The target is a DUF393 domain-containing protein from Pseudomonadota.

Target sequence: MITVYYDGICSLCSREIAHYKKIAPPNIIRWVDVNKDTSELSNYGINQIDALKYLHVIDQSGQIKIGADAFELIWSLLPRWKFLSIIIRVPIVKYFAKYAYTFFANKRFSKAQHCQILLKSN

Starting antibody Fv, numbered sequentially along each chain: VH: QVQLVQSGAEVKKPGASVKVSCKASGYTFTNYVINWVRQAPRQGLEWMGMIWIQYGRTRYAQKFKDRVTMTRDTSTSTVYMELSSLRSEDTAVYYCARGLTPRRPDALAYWGQGTLVTVSS VL: DIVMTQTPLSLSVTPGQPASISCRSSESLLGSNGDTPLYWYLHKPGQPPQLLIYLVSNRFSGVPDRFSGSGSGTDFTLKISRVEAEDVGVYYCMQSRKFPRTFGGGTKVEIK

Folding the sequences together gives this model.
Amino acid sequence: MITVYYDGICSLCSREIAHYKKIAPPNIIRWVDVNKDTSELSNYGINQIDALKYLHVIDQSGQIKIGADAFELIWSLLPRWKFLSIIIRVPIVKYFAKYAYTFFANKRFSKAQHCQILLKSN
Amino acid sequence: QVQLVQSGAEVKKPGASVKVSCKASGYTFTNYVINWVRQAPRQGLEWMGMIWIQYGRTRYAQKFKDRVTMTRDTSTSTVYMELSSLRSEDTAVYYCARGLTPRRPDALAYWGQGTLVTVSS
Amino acid sequence: DIVMTQTPLSLSVTPGQPASISCRSSESLLGSNGDTPLYWYLHKPGQPPQLLIYLVSNRFSGVPDRFSGSGSGTDFTLKISRVEAEDVGVYYCMQSRKFPRTFGGGTKVEIK
């Protein structure tokens, strides 16, 4: 079982995660809303701001995957999405996917009101 | 067998920088977090920060945030901690430590032998 | 920062007798996931610190069963059922519930 830490307030993120919840095989993925619970991530030195900015996934061995690596792992476990995990594993594709993800994640984070309110309080 | 071997003792003047190395062996280097902890003479242990090896991501205690830099070299399985603008109160033994498992990086199970850094004029 | 207060500061024990070390945190260490990230370390002279107990009560590999940890919330205890000469050193508790990770001030254990 892997654990996915997602932003439950972000409407785009929530809709995407809701779709994955619907199609995922049972007992494969545990879903955690980082707006409600960050206690496990604190063991890794990851605060709520980091977890809101980038997708974090803990695999079965306890290793953390971030961003594009996190999506690759999730897709590898979803029957109809597995082809995306194969595509993103190609080194040059993964390189550009990481760049694109970082740009999108930073832009989304800068525009999200709940993230900016939390950032100001820190 | 997990082993962390640190660089040798250093003597520095106030205002200088020091870079301590910590070479890891006996495990998959990129899967773990390395923490740095120091102990000044007649003082307790003080956590300085950590580096997440796979991504090179760091988290520092606020006290050290402006003076400490942690880096790693995955080709040599080595972590570095650099402390700048040294003061006499930075005289301490510096330890690197690895977490118990990837899931418990905060349980400091495996420690280097320590590196004495002495800051004096 | 979470302040970790250890008592006593120093403990002189007759060999074979029990010892008890207290650690109190300035706020609850209970995580919302049910874990309590409280750790105990022993720093023997001439050696690096060594992990004794993780998550309040779990002994690390190779730690004798005369060491036990207990507690919850803000109050934690390390007990040594029969102190031996090799147990001499400074004992530290540590929390990782919140950043930065913080240690107690230490408890020096000596043999009478």

Nothing here is measured in a lab: every structure and every outcome is a computed prediction.

## Mutant 1

Would heavy-chain R104->K make the binder better?

Result: Probably not; it looks worse. The arginine, in CDR-H3, only grazes target N43, and lysine keeps its charge, yet the mutant cannot be placed reliably on the target. So faint a contact does not explain the loss. The starting design remains the current lead.

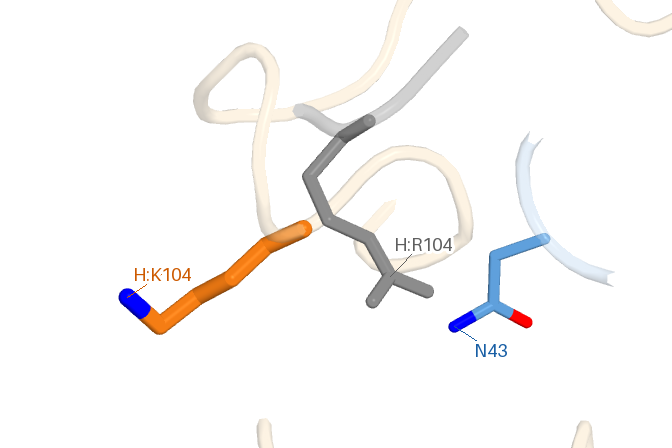
Heavy-chain R104->K beside target N43, with the old side chain gray, the new one orange and the target's residues blue. In every panel, a dashed line is a polar contact in that particular model; the text goes by what most predictions agree on, which may be fewer bonds.

## Mutant 2

Does heavy-chain Y55->I/P105->L make this binder stickier to the target?

Result: No, it is predicted to be less sticky. In the current lead, heavy-chain Y55 lies against target K65 and I66 and hydrogen-bonds to D69 and the I66 backbone. Heavy-chain P105 rests on target N43 and Y44. The mutant has no trustworthy pose, and either edit could be responsible.

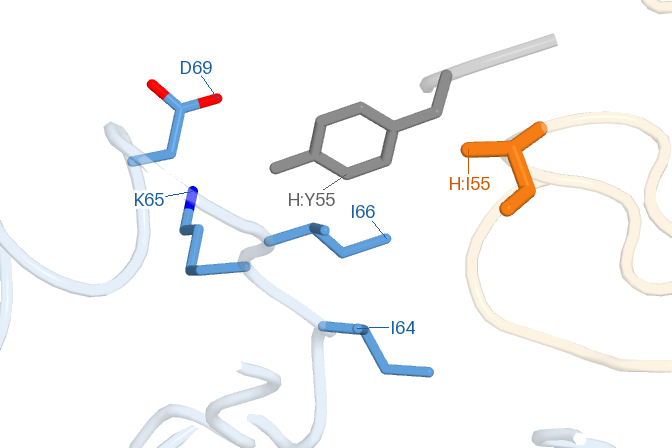
Heavy-chain Y55->I with target I64, K65, I66 and D69.

## Mutant 3

After heavy-chain Y55->L and light-chain P37->Y/F99->N, how well does this binder bind?

Result: Probably better than before, as modelled, and this becomes the current lead. Heavy-chain L55 gives up the tyrosine's hydrogen bonds and just brushes target I66. Light-chain Y37 leans on target S39, where proline hardly reached target N43. Light-chain N99 trades packing on target G45 for a hydrogen bond to the S42 backbone. Heavy-chain Q54 also gains a bond to the backbone of target I64. No single edit can take the credit.

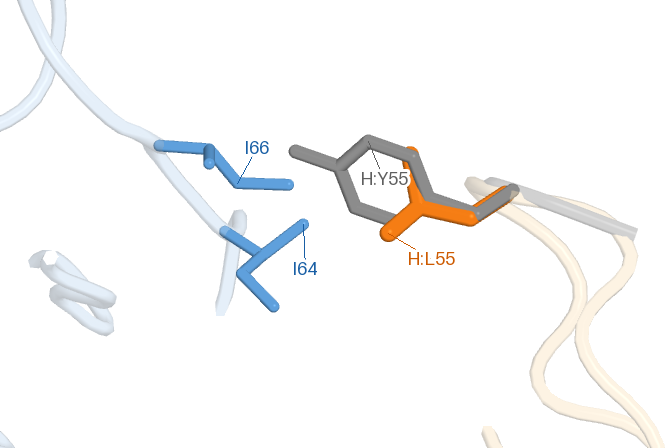
Heavy-chain Y55->L near target I64 and I66, with the old binder laid onto the new pose.

## Mutant 4

Any binding penalty from heavy-chain R57->Q/P105->Y and light-chain S32->D?

Result: Yes, a large predicted penalty, with no dependable pose. The edits disturb heavy-chain R57's hydrogen bond to target H56, the proline's seat on target N43 and Y44, and light-chain S32's bond to target D37. Aspartate may repel D37, and tyrosine may crowd the proline's site, but these effects cannot be separated.

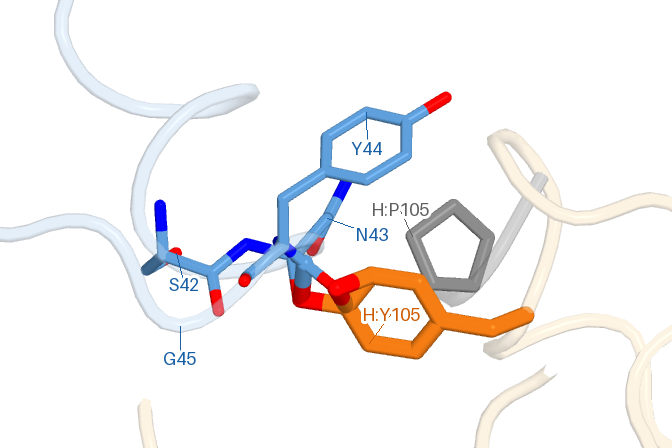
Heavy-chain P105->Y with target S42, N43, Y44 and G45.

## Mutant 5

Would you expect heavy-chain Q54->Y to loosen this binder's hold on the target?

Result: Yes, the predicted hold loosens. The glutamine, in CDR-H2, fits against target strand residues Q63 and I64 and hydrogen-bonds to the I64 backbone. Tyrosine only skims I64, suggesting that a slim, flexible amide suits this strand better than a bulky ring.

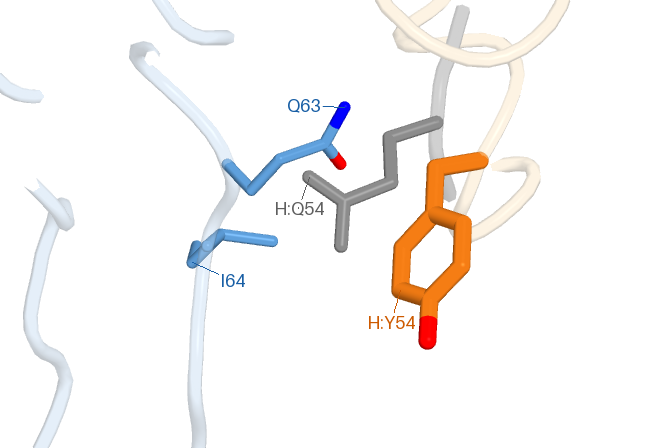
Heavy-chain Q54->Y beside target Q63 and I64.

## Mutant 6

Could light-chain N99->L give the binder a tighter hold on the target?

Result: Yes, a tighter hold is predicted, and the edit joins the current lead. This CDR-L3 position exchanges a hydrogen bond to the backbone of target S42 for packing against that residue. Leucine may cover the spot without the cost of stripping water from an amide. Light-chain S32 also shifts its bonding from target D37 to K36 and T38, which may contribute.

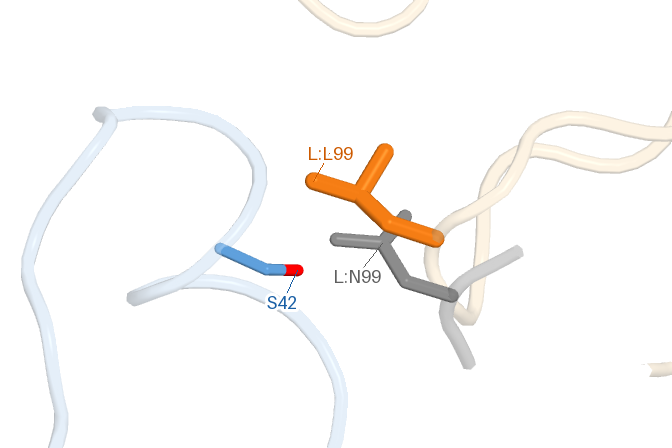
Light-chain N99->L beside target S42.

## Mutant 7

Would heavy-chain N31->Q/D106->S make the binder better?

Result: Probably not; it looks worse. Heavy-chain Q31 touches target Q63 but lacks the asparagine's hydrogen bond, while heavy-chain S106 meets target N43 as aspartate did. Heavy-chain Q54 also loses its packing on target Q63 and I64. The longer amide may unsettle the fit along this strand, though neither edit is tested alone.

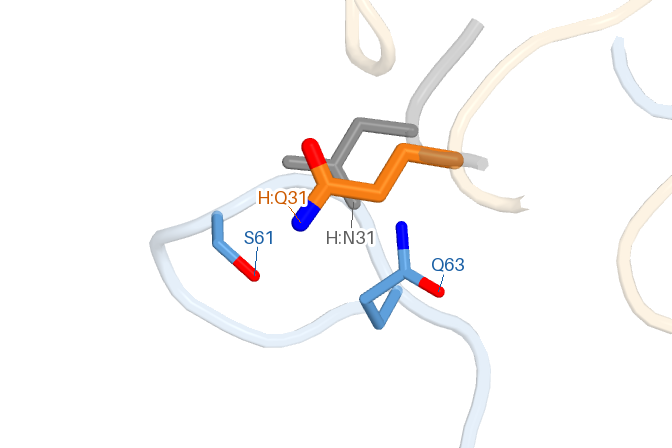
Heavy-chain N31->Q with target S61 and Q63.

## Mutant 8

Does heavy-chain Q54->I/P105->H make this binder stickier to the target?

Result: No, it is predicted to be far less sticky, and it docks differently. Heavy-chain I54 lies against target I66, with a side chain unable to make glutamine's bond to the I64 backbone. Heavy-chain H105 scarcely reaches target N43, whereas proline covered both N43 and Y44. Losing either anchor could account for the shift.

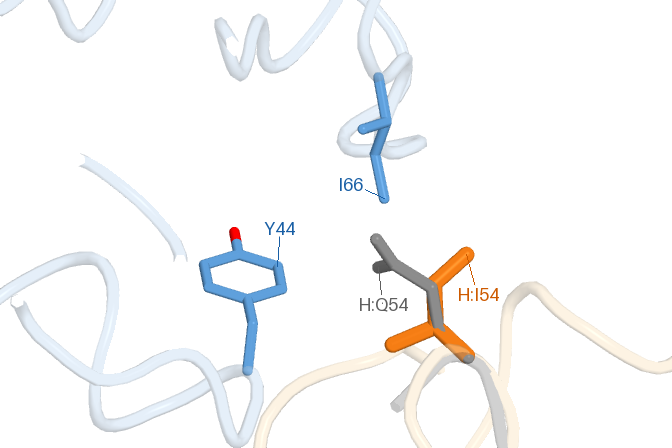
Heavy-chain Q54->I with target Y44 and I66, the old binder laid onto the new pose.

## Mutant 9

After heavy-chain Q54->K, how well does this binder bind?

Result: Less well than before, by prediction. Lysine hydrogen-bonds to target Q63, but gives up glutamine's packing on Q63 and I64 and its bond to the I64 backbone. In this setting, the new bond apparently does not repay those losses.

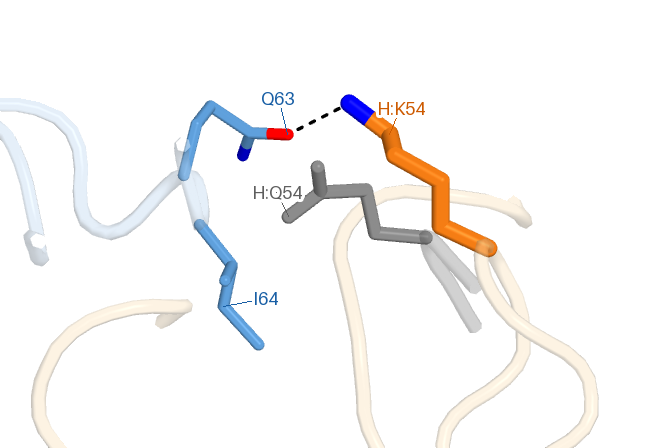
Heavy-chain Q54->K beside target Q63 and I64.

## Mutant 10

Any binding penalty from light-chain N33->D?

Result: Yes, the computed penalty is large. The asparagine, in CDR-L1, rests against target E40 and hydrogen-bonds to it. Aspartate has almost the same shape but replaces the hydrogen-bond donor with a negative charge close to that glutamate. Repulsion is the likely cause.

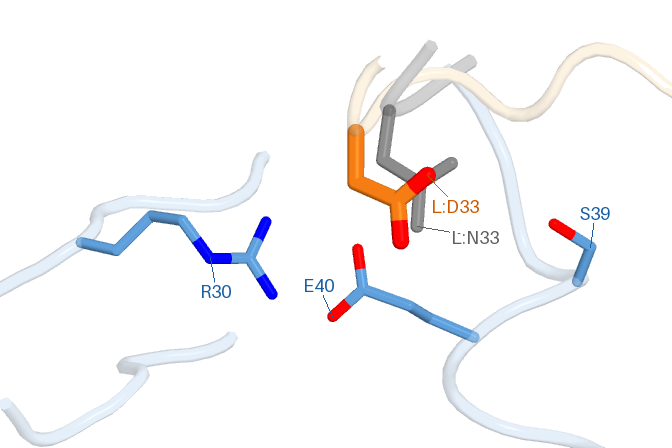
Light-chain N33->D with target R30, S39 and E40.

## Mutant 11

Would you expect heavy-chain W52->N/R103->G to loosen this binder's hold on the target?

Result: No, the modelled hold tightens, and both edits enter the current lead. Heavy-chain N52 keeps a bond to the backbone of target Y44 while shedding tryptophan's packing across N43 to G45. Heavy-chain G103 keeps its backbone bond to target Y44. Gone are arginine's bonds to target M1, T3, I58 and D59, along with its positive charge near target R30.

Elsewhere, heavy-chain V33, L55 and R57 gain packing on target Y44, I46 and D50, respectively. Less repulsion and less bulk may let the loops settle closer, though each edit's share is unknown.

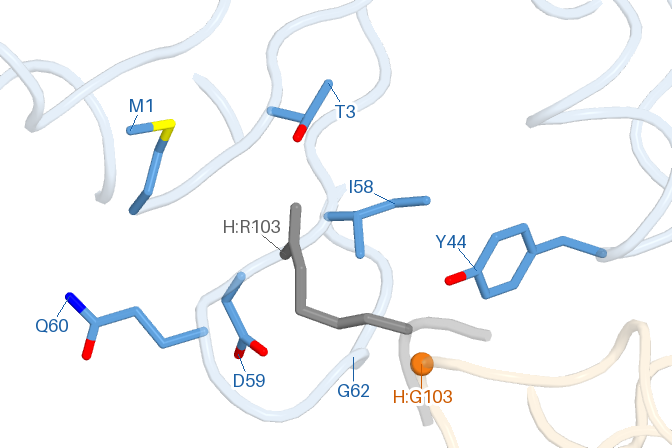
Heavy-chain R103->G with target M1, T3, Y44, I58 and D59.

## Mutant 12

Could heavy-chain N52->V/P102->N and light-chain L99->Y give the binder a tighter hold on the target?

Result: No, a far looser hold is predicted, and no convincing pose emerges. Valine's side chain cannot replace asparagine's bond to the backbone of target Y44. The other edits remove a rigid proline from beside target G62 and put a larger ring where leucine met target S42. Any of these could matter.

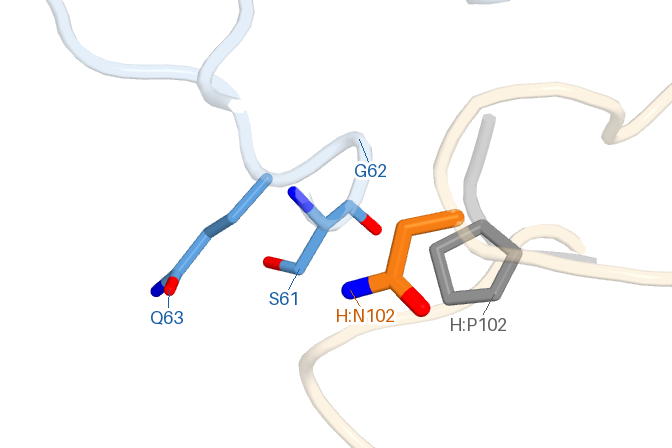
Heavy-chain P102->N with target S61, G62 and Q63.

## Mutant 13

Would heavy-chain L55->Y and light-chain N33->H make the binder better?

Result: Probably not; it looks worse. Tyrosine keeps leucine's contact with target I64 and I66 but misses I46, while histidine leaves target E40 for R30 and V32. Heavy-chain R57 also loses its packing on target D50 and its bond to H56. Leucine may fit the isoleucine cluster better, but the paired edit clouds that inference.

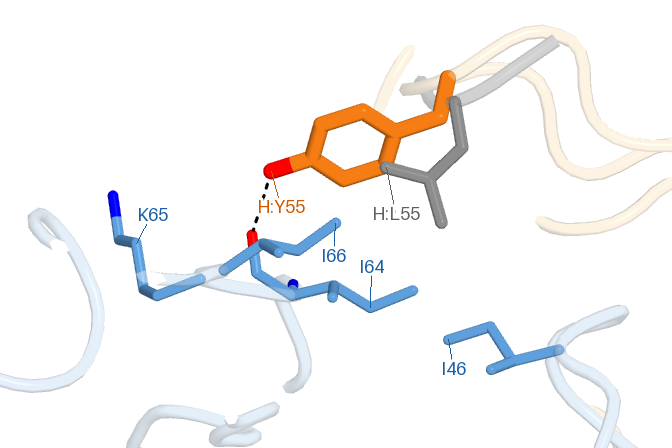
Heavy-chain L55->Y with target I46, I64, K65 and I66.

## Mutant 14

Does heavy-chain Q54->K, made on the current lead, leave the binder stickier to the target?

Result: No, it is predicted to be about equally sticky, so glutamine stays. Lysine again swaps a bond to the backbone of target I64 for one to Q63. Unlike in mutant 9, the glutamine being replaced has no packing on those residues to lose, which may be why the trade is now even.

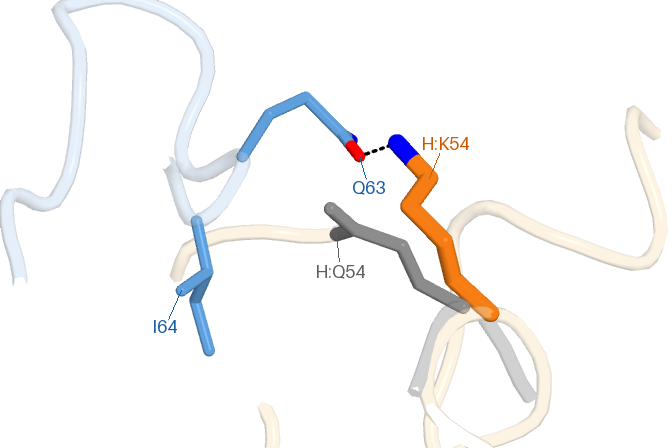
Heavy-chain Q54->K with target Q63 and I64.

## Mutant 15

After heavy-chain M50->L/R57->N, how well does this binder bind?

Result: About as well as before, by prediction, and neither edit is kept. Methionine's packing on target N43 gives way to glancing leucine contacts. Heavy-chain N57 loses arginine's salt bridge to target D50 and bond to H56, but settles against target G45 and bonds to its backbone. The salt bridge seems replaceable here.

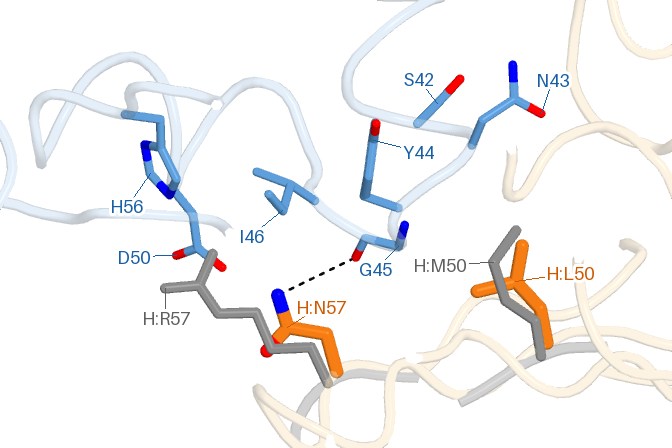
Heavy-chain M50->L/R57->N with target S42 through I46, D50 and H56.

## Mutant 16

Any binding penalty from light-chain S32->N/N33->S?

Result: None is predicted, and no bonus either, so the current lead stands. Light-chain N32 preserves the hydrogen bond to target D37 and adds packing, while light-chain S33 only brushes target R30 and E40. Set beside mutant 10, this suggests that avoiding negative charge near E40 matters more than close contact.

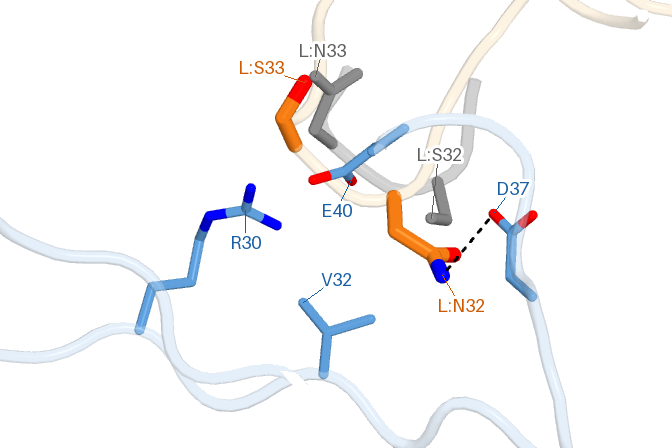
Light-chain S32->N/N33->S with target R30, V32, D37 and E40.

## What the predictions favor

The best design is mutant 11, predicted to be far better than the start. It carries heavy-chain W52->N/Y55->L/R103->G and light-chain P37->Y/F99->L, and its interface is modelled with confidence.

Final sequence: VH: QVQLVQSGAEVKKPGASVKVSCKASGYTFTNYVINWVRQAPRQGLEWMGMINIQLGRTRYAQKFKDRVTMTRDTSTSTVYMELSSLRSEDTAVYYCARGLTPGRPDALAYWGQGTLVTVSS VL: DIVMTQTPLSLSVTPGQPASISCRSSESLLGSNGDTYLYWYLHKPGQPPQLLIYLVSNRFSGVPDRFSGSGSGTDFTLKISRVEAEDVGVYYCMQSRKLPRTFGGGTKVEIK

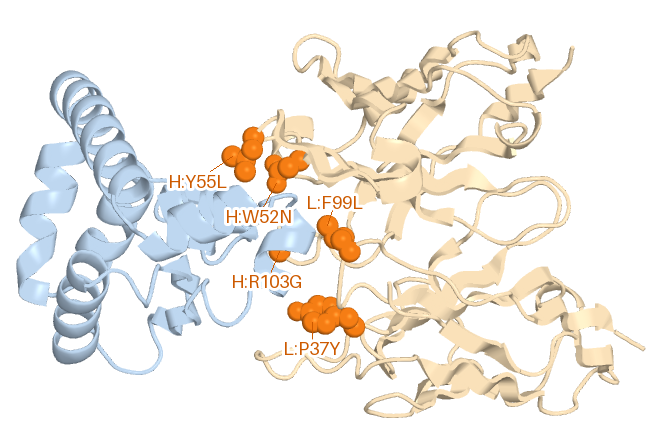
The whole final complex, target pale blue and binder pale orange, with side chains that differ from the start as orange spheres.

The predictions favor compact residues around target N43 and Y44. Heavy-chain N52 and the backbone of G103 supply hydrogen bonds, as do light-chain S96 and R101, while heavy-chain V33, M50, P105 and D106 supply packing. Every mutant replacing that proline fares worse, though always alongside other edits.

Nearby, the favored design sets an aliphatic side chain, heavy-chain L55, against target I46, I64 and I66, and another, light-chain L99, against target S42. Heavy-chain position 54 does best with a flexible polar side chain that can bond to the target strand, most consistently glutamine. Small, neutral polar residues suit light-chain positions 32 and 33, facing target D37 and E40.

The predictions argue against an acid beside target E40, a bulky ring at heavy-chain position 54 and lysine at heavy-chain position 104. Less certainly, they also disfavor a positive charge near target R30.